How does the starting design sit on its target? The target is a thioesterase domain-containing protein from Pseudomonadota, and the binder is a nanobody, a single antibody domain that reaches out with three loops, CDR1 to CDR3. Every complex here is a computed model, and every verdict on binding is read from such models, not from an experiment; whether any design really binds is unknown. Residues are numbered sequentially along each chain shown, not by an antibody scheme.

Target sequence: MFFSDDIKDVAPYNFVLARFEIDFFSSLSFPGTVRAGVGVLRVGKTSLLLKQALFNPARCVAEAYSTIVATDPATGRPRELGDALRMQFRRWLLGPERPQID

Starting design: EVQLVESGGGLVQPGGSLRLSCAASGFTISSYAMAWFRQAPGKEREFVAESSRGGRTFYGASVVGRFTMSRDDSKNTVYLQMNSLRAEDTAVYYCAANRNPSSIFTYDYWGQGTLVTVSS

Predicted complex (target, then binder):
Amino acid sequence: MFFSDDIKDVAPYNFVLARFEIDFFSSLSFPGTVRAGVGVLRVGKTSLLLKQALFNPARCVAEAYSTIVATDPATGRPRELGDALRMQFRRWLLGPERPQID
Amino acid sequence: EVQLVESGGGLVQPGGSLRLSCAASGFTISSYAMAWFRQAPGKEREFVAESSRGGRTFYGASVVGRFTMSRDDSKNTVYLQMNSLRAEDTAVYYCAANRNPSSIFTYDYWGQGTLVTVSS
């Protein structure tokens, strides 16, 4: 979830999908079950770059990249992400993570 | 067994250009998403660029329009062409690989980094 109840008191945002790119590594059949995963690759001024994937029980079957733009609901123009919201998205940044064991 | 080795870093003046290389061994880059990250002293690692398995590229906001990532599957190498360099681009640049079968949310392999210094 990109939003929490703690964000409801800030200026409202709509999020618009500006670009979506996907690669499939295996065919998907319908009906069937897949799991979806998402992470944040970049937090920009008004946008996010997401990295997404689909998994069947055995493997990753698709990988996608999405650009999402935050907009002002009243005007439809891009709106700069506030510091609180930027901090929440940064919690989901992909990158080198190593558990620290003391 | 698996290695990523970056090269091409150095000292450059503002406005200059550098080309970084990352040679991979122990795996075939054509099956991986390959990425560049950078880390300036006292700062968190920052996303610079990523090339998907199909060769599509994605850039960090601070470098878009100035940096170009490419891959050469025949040499098992990725490149980062850096143009119009600024003092803010000073960092250690790391090559990384994301392995689809294990996890798409972590980069499993990292190089040791190559230092780029932009200073007049």
């Amino acid at each position: 979830m990109f939003f929490s109840d703690d964000i409801k008191d800030v200026a409202p945002y709509n999020f618009v999908l500006a670009r979506f790119e996907i690669d499939f590594f295996s065919s998907l059949s319908f009906p069937g079950t897949v799991r979806a995963g998402v992470g944040v690759l970049r937090v920009g001024k008004t946008s996010l770059l997401l990295k997404q994937a689909l998994f069947n029980p055995a493997r990753c079957v698709a990988e996608a990249y999405s650009t999402i733009v935050a907009t002002d609901p009243a005007t439809g123009r891009p709106r700069e992400l506030g510091d609180a919201l930027r901090m929440q998205f940064r919690r989901w940044l992909l990158g080198p993570e190593r558990p620290q064991i003391d | 067994e698996v290695q990523l080795v970056e090269s091409g870093g150095g000292l450059v003046q503002p406005g200059g250009s550098l080309r970084l290389s990352c040679a991979a061994s122990g795996f075939t880059i054509s099956s991986y998403a390959m990425a560049w990250f950078r880390q300036a002293p006292g700062k968190e690692r920052e996303f610079v660029a990523e090339s998907s398995r199909g060769g599509r590229t994605f850039y960090g906001a601070s470098v878009v329009g100035r940096f170009t990532m490419s891959r050469d599957d025949s040499k098992n190498t990725v490149y980062l062409q850096m143009n119009s360099l600024r003092a803010e681009d000073t960092a250690v640049y790391y090559c990384a690989a994301n392995r689809n079968p294990s996890s798409i949310f972590t980069y499993d392999y990292w190089g040791q980094g190559t230092l780029v210094t932009v200073s007049s």

In the starting model, CDR2 lies along one side of the site. The binder's Glu50 forms a salt bridge with the target's Lys51 and a hydrogen bond to its Tyr65, Arg56 pairs with the target's Glu21, and Phe58 rests on Glu21, Leu49 and Tyr65. Binder Arg53 packs against target Phe25. From CDR3, Phe105 nestles among target residues Gly37, Val38, Gly39, Phe55 and Leu94, with Ile104 beside it on Ala53 and Phe55. This design is the first reference, the one each new design is compared with until another replaces it.

## A33L + F105V + T106G

If A33L + F105V + T106G were the only difference from the reference, would binding remain the same? No, it is predicted to decrease, so the starting design stays the reference. In that design, Ala33 of CDR1 sits near the target's Lys51, Glu63 and Tyr65 with little contact, and Thr106 of CDR3 has no lasting one. Phe105 is the substantial loss: valine is smaller and has no aromatic ring, which may leave its pocket poorly filled. The model finds no dependable placement for the new side chains, so the three substitutions can't be separated.

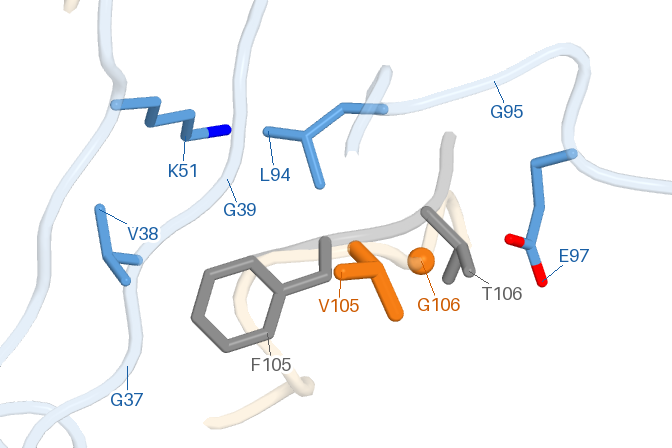
Close-up of F105V and T106G, with the old side chains gray, the new ones orange and target residues, including Val38, Lys51 and Leu94, blue. Only one of the repeated predictions is pictured each time, with dashes for its possible hydrogen bonds; the discussion ignores those that don't recur across predictions.

## S52V + R53I

Is the S52V + R53I design worse at binding the target than the reference? Yes, it is predicted to be worse, and the reference is unchanged. Both positions are in CDR2, where Ser52 touches the target's Tyr65 and Arg53 lies against its Phe25. Isoleucine lacks arginine's charge and reach, a possible handicap beside the acidic Asp23 and Glu63. That is only an inference, since the new side chains have no reliable modelled position.

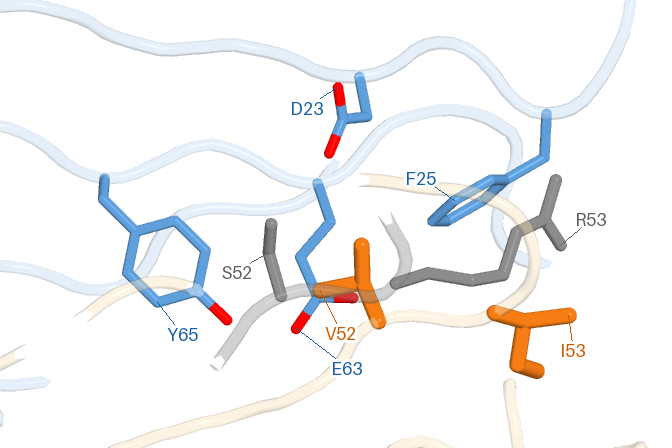
Close-up of S52V and R53I near target residues Asp23, Phe25, Glu63 and Tyr65.

## S52T + F58R + F105E

Would S52T + F58R + F105E leave the target bound more firmly than the reference does? No, less firmly, by prediction, and the reference stays. Here Ser52 and Phe58 of CDR2 both contact the target's Tyr65, with Phe58 also covering Glu21 and Leu49, while Phe105 of CDR3 fills its largely nonpolar pocket. The design replaces two aromatic rings with charged side chains, and a charge is likely costly where nonpolar contact dominates. The model gives no trustworthy new contacts to show which substitution matters most.

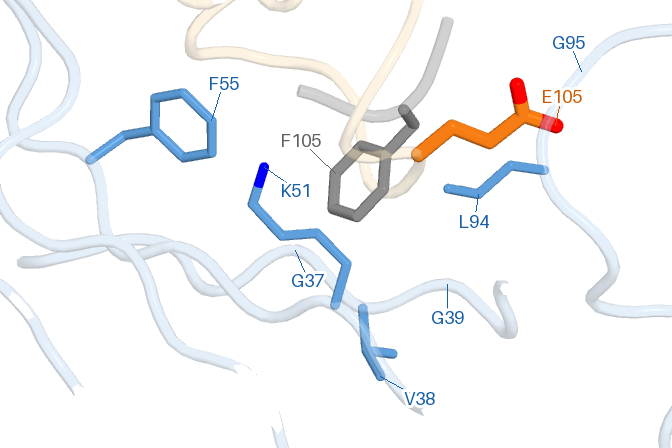
Close-up of F105E with target residues including Val38, Lys51, Phe55 and Leu94.

## N98Q + N100I

Could N98Q + N100I boost the binder's hold on the target? No, predicted binding stays about level, and the reference is kept. Both residues are in CDR3. Asn98 only grazes the target's Lys51, whereas Gln98 forms a hydrogen bond to it. Asn100 has no steady partner, whereas Ile100 packs against target residues Phe25 and Cys60, and the binder's Tyr107 gains contact with Leu94. Why these additions bring no predicted gain is not evident from the contacts.

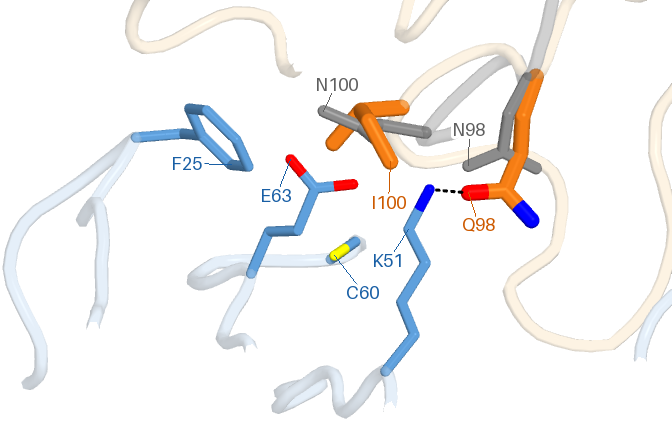
Close-up of N98Q and N100I near target residues Phe25, Lys51, Cys60 and Glu63.

## F58I + Y107V

Is the F58I + Y107V design worth pursuing for binding? No, it is predicted to bind worse, so the reference does not move. Phe58 of CDR2 spreads over the target's Glu21, Leu49 and Tyr65, and Tyr107 of CDR3 rests on Gly95. Both substitutions trade an aromatic ring for a smaller aliphatic side chain, which probably covers less surface. Neither replacement is placed with confidence, and their effects can't be told apart.

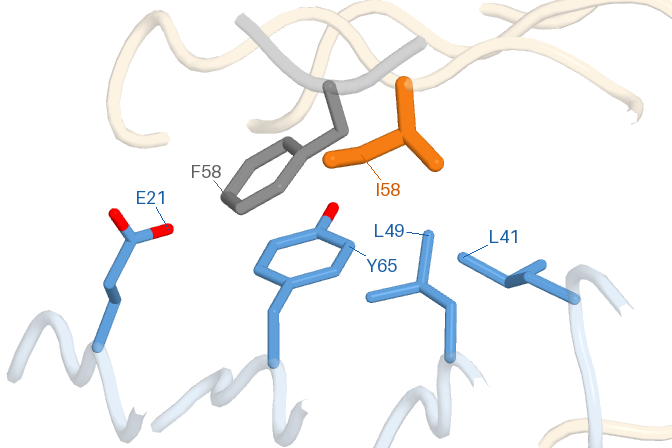
Close-up of F58I near target residues Glu21, Leu41, Leu49 and Tyr65.

## E50F + F105Q

If E50F + F105Q were the only difference from the reference, would binding be the same? No, it is predicted to decrease, and the reference holds. Glu50 of CDR2 has both a salt bridge with the target's Lys51 and a hydrogen bond to Tyr65; phenylalanine can form neither with its side chain. At position 105 in CDR3, glutamine brings polarity to a pocket that phenylalanine fills with its ring. Either change could plausibly hurt, but the new pose is too uncertain to apportion blame.

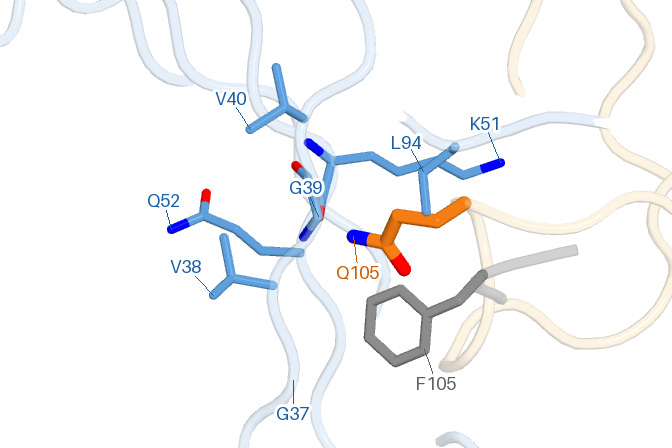
Close-up of F105Q, the variant laid onto the earlier design's pose, with target residues including Val38, Lys51, Gln52 and Leu94.

## N98M + N100P + T106V

Is the N98M + N100P + T106V design worse than the reference? No, it is predicted to be better, and it becomes the new reference. All three substitutions are in CDR3. Met98 now packs along the target's Lys51, which Asn98 barely reached, while Pro100 and Val106 make no steady contact of their own. Nearby, binder Phe105 picks up Lys51 and Ala53 but gives up Gly39, Pro101 gains Phe55, and Ile104 loses Ala53 and Phe55. The loop appears to have resettled, perhaps helped by methionine's longer nonpolar chain, though the gain belongs to the trio as a whole.

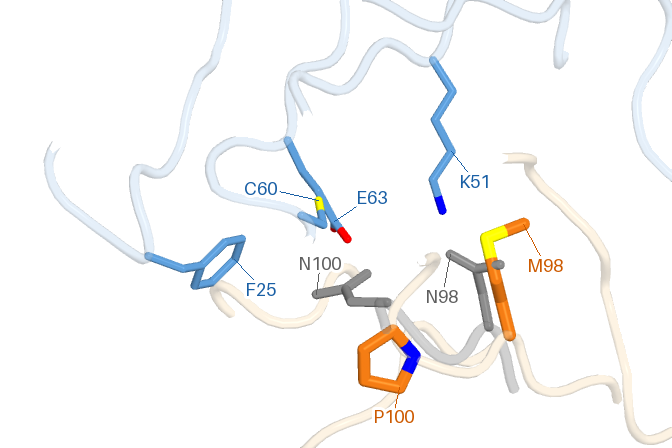
Close-up of N98M and N100P near target residues Phe25, Lys51, Cys60 and Glu63.

## F58L

Would F58L leave the target bound more firmly than the reference does? No, far less firmly, according to the prediction, and the reference stays. This CDR2 substitution is tried alone, so the drop is its own. Phe58 lies across the target's Glu21, Leu49 and Tyr65. Leucine is also nonpolar but has no aromatic ring, suggesting that greasiness alone does not suffice here. The model offers no secure pose for Leu58.

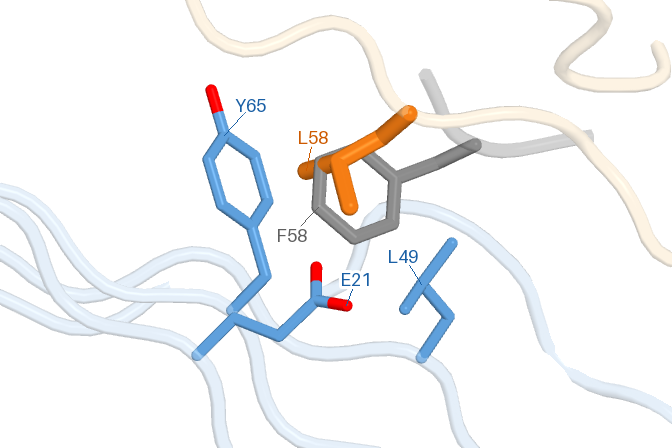
Close-up of F58L near target residues Glu21, Leu49 and Tyr65.

## S103T + F105Q

Could S103T + F105Q boost the binder's hold on the target? No, it likely reduces binding, by a large predicted margin, and the reference remains. In CDR3, Ser103 comes only slightly near the target's Phe55, while Phe105 packs among Gly37, Val38, Lys51, Gln52, Ala53 and Leu94. Glutamine would again put a polar group where an aromatic ring had been, a likely drawback. With no dependable new pose, the share due to threonine stays open.

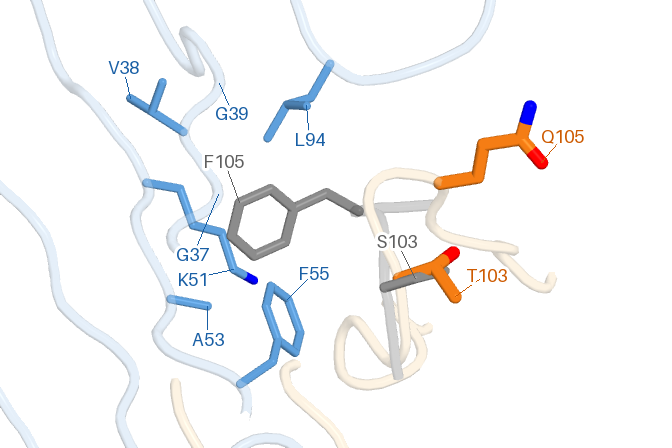
Close-up of S103T and F105Q, the variant laid onto the earlier design's pose, with target residues including Val38, Lys51, Phe55 and Leu94.

## P101G

Is the P101G design worth pursuing for binding? Yes, it is predicted to bind better, and it becomes the reference. Pro101 of CDR3 packs on the target's Phe55 and Cys60; Gly101 gives most of that up. In exchange, Pro100 gains a backbone-to-backbone hydrogen bond with target Cys60, Val106 reaches Pro96, and Glu50 packs on Lys51. Glycine is far more flexible than proline, which may let the loop settle closer. As the only substitution, it earns the credit.

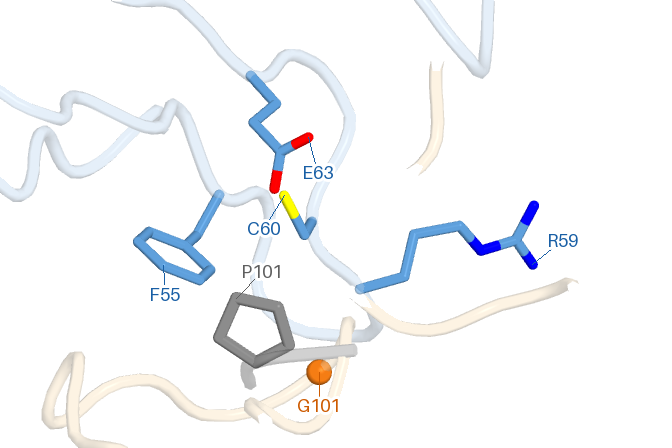
Close-up of P101G near target residues Phe55, Arg59, Cys60 and Glu63.

## S103G

If S103G were the only difference from the reference, would binding remain the same? No, it is predicted to decrease greatly, and the reference is retained. Ser103 of CDR3 now holds the target's Arg35 through a backbone hydrogen bond. With Gly103 that bond is gone, leaving slight contact with Arg35 and Phe55. Binder Val106 also loses Arg98, and both Tyr107 and Trp110 lose Gly95. Glycine's extra flexibility may loosen the loop here, even though flexibility appears to help two positions earlier.

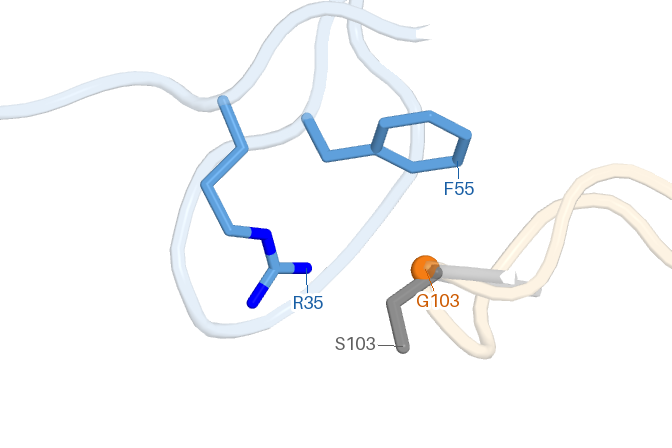
Close-up of S103G near target residues Arg35 and Phe55.

## G54R + V106I

Is the G54R + V106I design worse at binding than the reference? Yes, it is predicted to be far worse, and the reference stays. In CDR2, Gly54 scarcely meets the target, while Arg54 packs on Asp23 and Phe25 and hydrogen-bonds to the backbone of Phe24. In CDR3, however, Val106 rests on target residues Pro96, Glu97 and Arg98, and Ile106 keeps none of these steadily. Pro100 loses its backbone bond with Cys60, and Phe105 its contact with Phe55. The new arginine contacts apparently do not make up for the losses, though the pair can't be split.

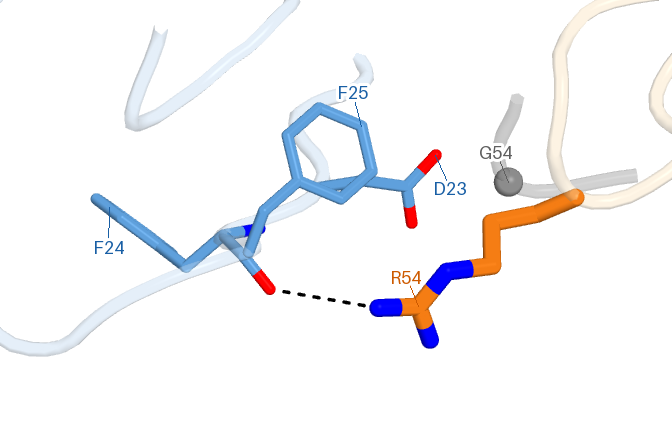
Close-up of G54R near target residues Asp23, Phe24 and Phe25.

## S31N + R99D

Would S31N + R99D leave the target bound more firmly than the reference does? Yes, more firmly, by prediction, and this design becomes the reference. Ser31 in CDR1 and Arg99 in CDR3 make no steady target contact, nor do Asn31 and Asp99. What changes is elsewhere: the side chain of binder Arg53 gains a hydrogen bond to the backbone of target Cys60 and packs on Glu63. Any benefit therefore seems indirect, and the contacts do not reveal how it arises or which substitution brings it.

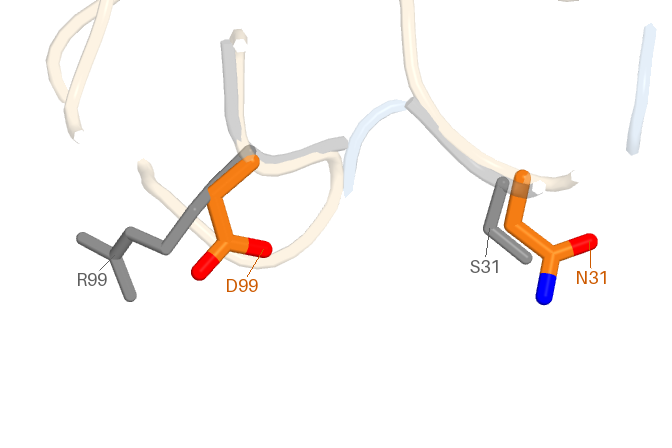
Close-up of S31N and R99D, with no target residue close enough to be drawn.

## G54F + F58Y

Could G54F + F58Y boost the binder's hold on the target? No, it likely reduces binding, by prediction, and the reference stands. Both substitutions are in CDR2, and both add contacts: Phe54 packs on the target's Asp23 and Phe25, and Tyr58 keeps the surface Phe58 covered while adding a hydrogen bond to Glu21. Yet neighboring Arg53 loses its hydrogen bonds to Cys60 and Glu63 and its packing on Glu63. A bulky ring at position 54 may crowd that arginine, but the two substitutions are not tested apart.

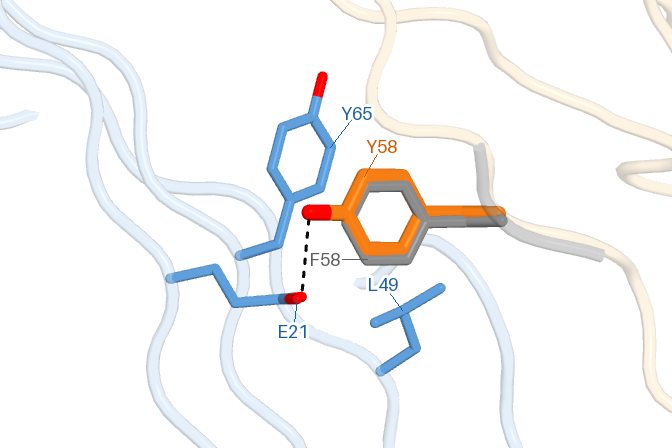
Close-up of F58Y near target residues Glu21, Leu49 and Tyr65.

## G54S + F58L

Is the G54S + F58L design worth pursuing for binding? No, it is predicted to bind far worse, and the reference is kept. Ser54 gains a hydrogen bond to the target's Asp23 and packs on Phe25. Leu58 still touches Leu49 and Tyr65 but no longer Glu21. Around it, binder Ser52 loses Tyr65, Arg56 loses its packing on Glu21, and Tyr59 loses its backbone hydrogen bond to Arg42. The smaller, non-aromatic leucine plausibly weakens this patch, in line with F58L on its own; what Ser54 contributes is unclear.

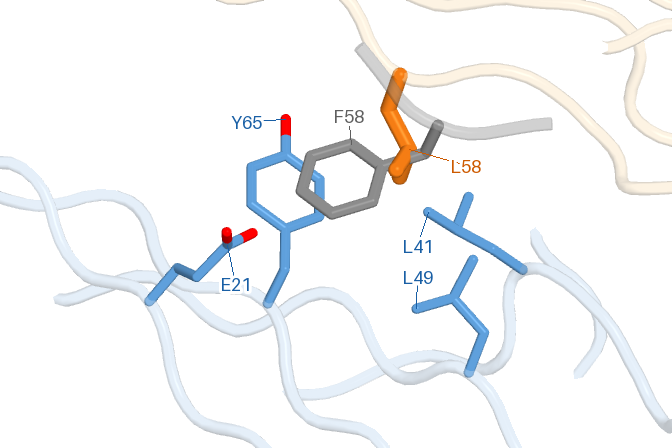
Close-up of F58L near target residues Glu21, Leu41, Leu49 and Tyr65.

## M98D + P100N + V106Y

If M98D + P100N + V106Y were the only difference from the reference, would binding remain the same? No, it is predicted to decrease greatly, so the reference is not replaced. In CDR3, Asp98 swaps methionine's packing on the target's Lys51 for a salt bridge, but its negative charge also sits close to Glu63, a likely penalty. Asn100 packs on Cys60 without the backbone bond Pro100 had, and Tyr106 keeps Glu97 and Arg98 but loses Pro96. Binder Arg53 gains a salt bridge with Glu63 but drops its bond to Cys60, and Ser103 loses Arg35. No single substitution can be blamed.

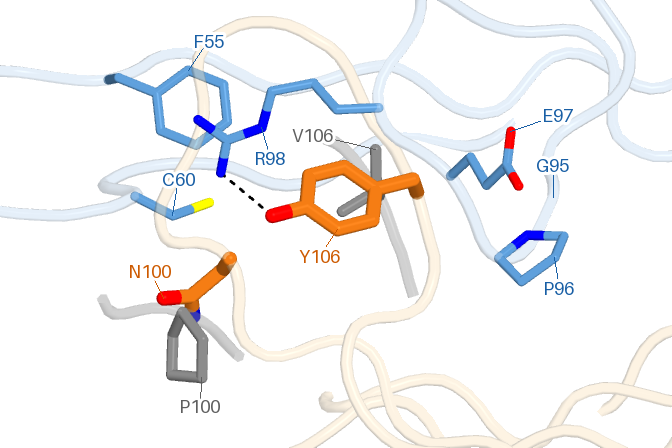
Close-up of P100N and V106Y near target residues including Cys60, Pro96, Glu97 and Arg98.

## The overall best

Which design comes out on top? It is the one that entered with S31N + R99D, which also carries N98M, N100P, T106V and P101G. Its predicted binding is far better than the starting design's, and its modelled interface is confident.

Final design: EVQLVESGGGLVQPGGSLRLSCAASGFTISNYAMAWFRQAPGKEREFVAESSRGGRTFYGASVVGRFTMSRDDSKNTVYLQMNSLRAEDTAVYYCAAMDPGSSIFVYDYWGQGTLVTVSS

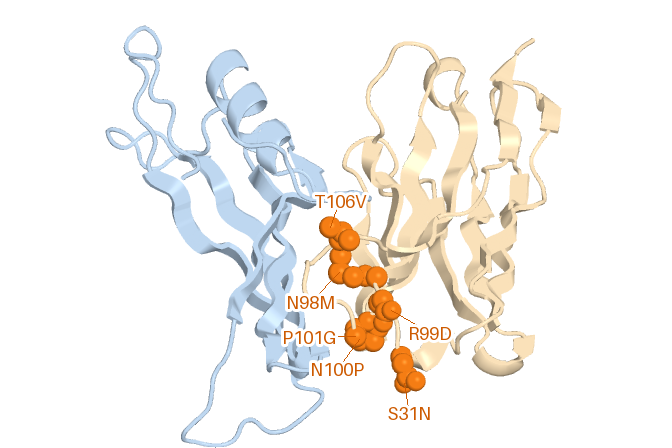
The whole final complex, with the target pale blue, the binder pale orange and the side chains that differ from the start shown as orange spheres.

## What this target wants from a binder

Which positions carry the interface, and what does each need? The predictions favor an aromatic ring at binder position 58, over the target's Glu21, Leu49 and Tyr65. Leucine alone is predicted to be far worse there; isoleucine and arginine also fall short, and tyrosine keeps the contacts but loses in company with G54F. Phenylalanine is likewise favored at 105, where valine, glutamate and glutamine all appear in weaker designs, though never alone.

Where does charge belong? Glu50 suits the target's Lys51, Arg56 suits Glu21 and Asp23, and Arg53 suits the edge near Cys60 and Glu63. Replacing Glu50 or Arg53 with a nonpolar residue coincides with worse predictions, always alongside another substitution.

What about the rest of CDR3? Glycine is favored at 101 but strongly disfavored at 103, where serine's backbone holds Arg35. Methionine at 98, proline at 100 and valine at 106 work as a set; isoleucine or tyrosine at 106 appears only in designs predicted to be far worse.

What is best avoided? The predictions advise against shrinking or charging the aromatic contacts, and against filling position 54 for its own sake: arginine, phenylalanine and serine all gain contacts there, yet each belongs to a losing pair. An added contact helps only if the neighboring ones survive it.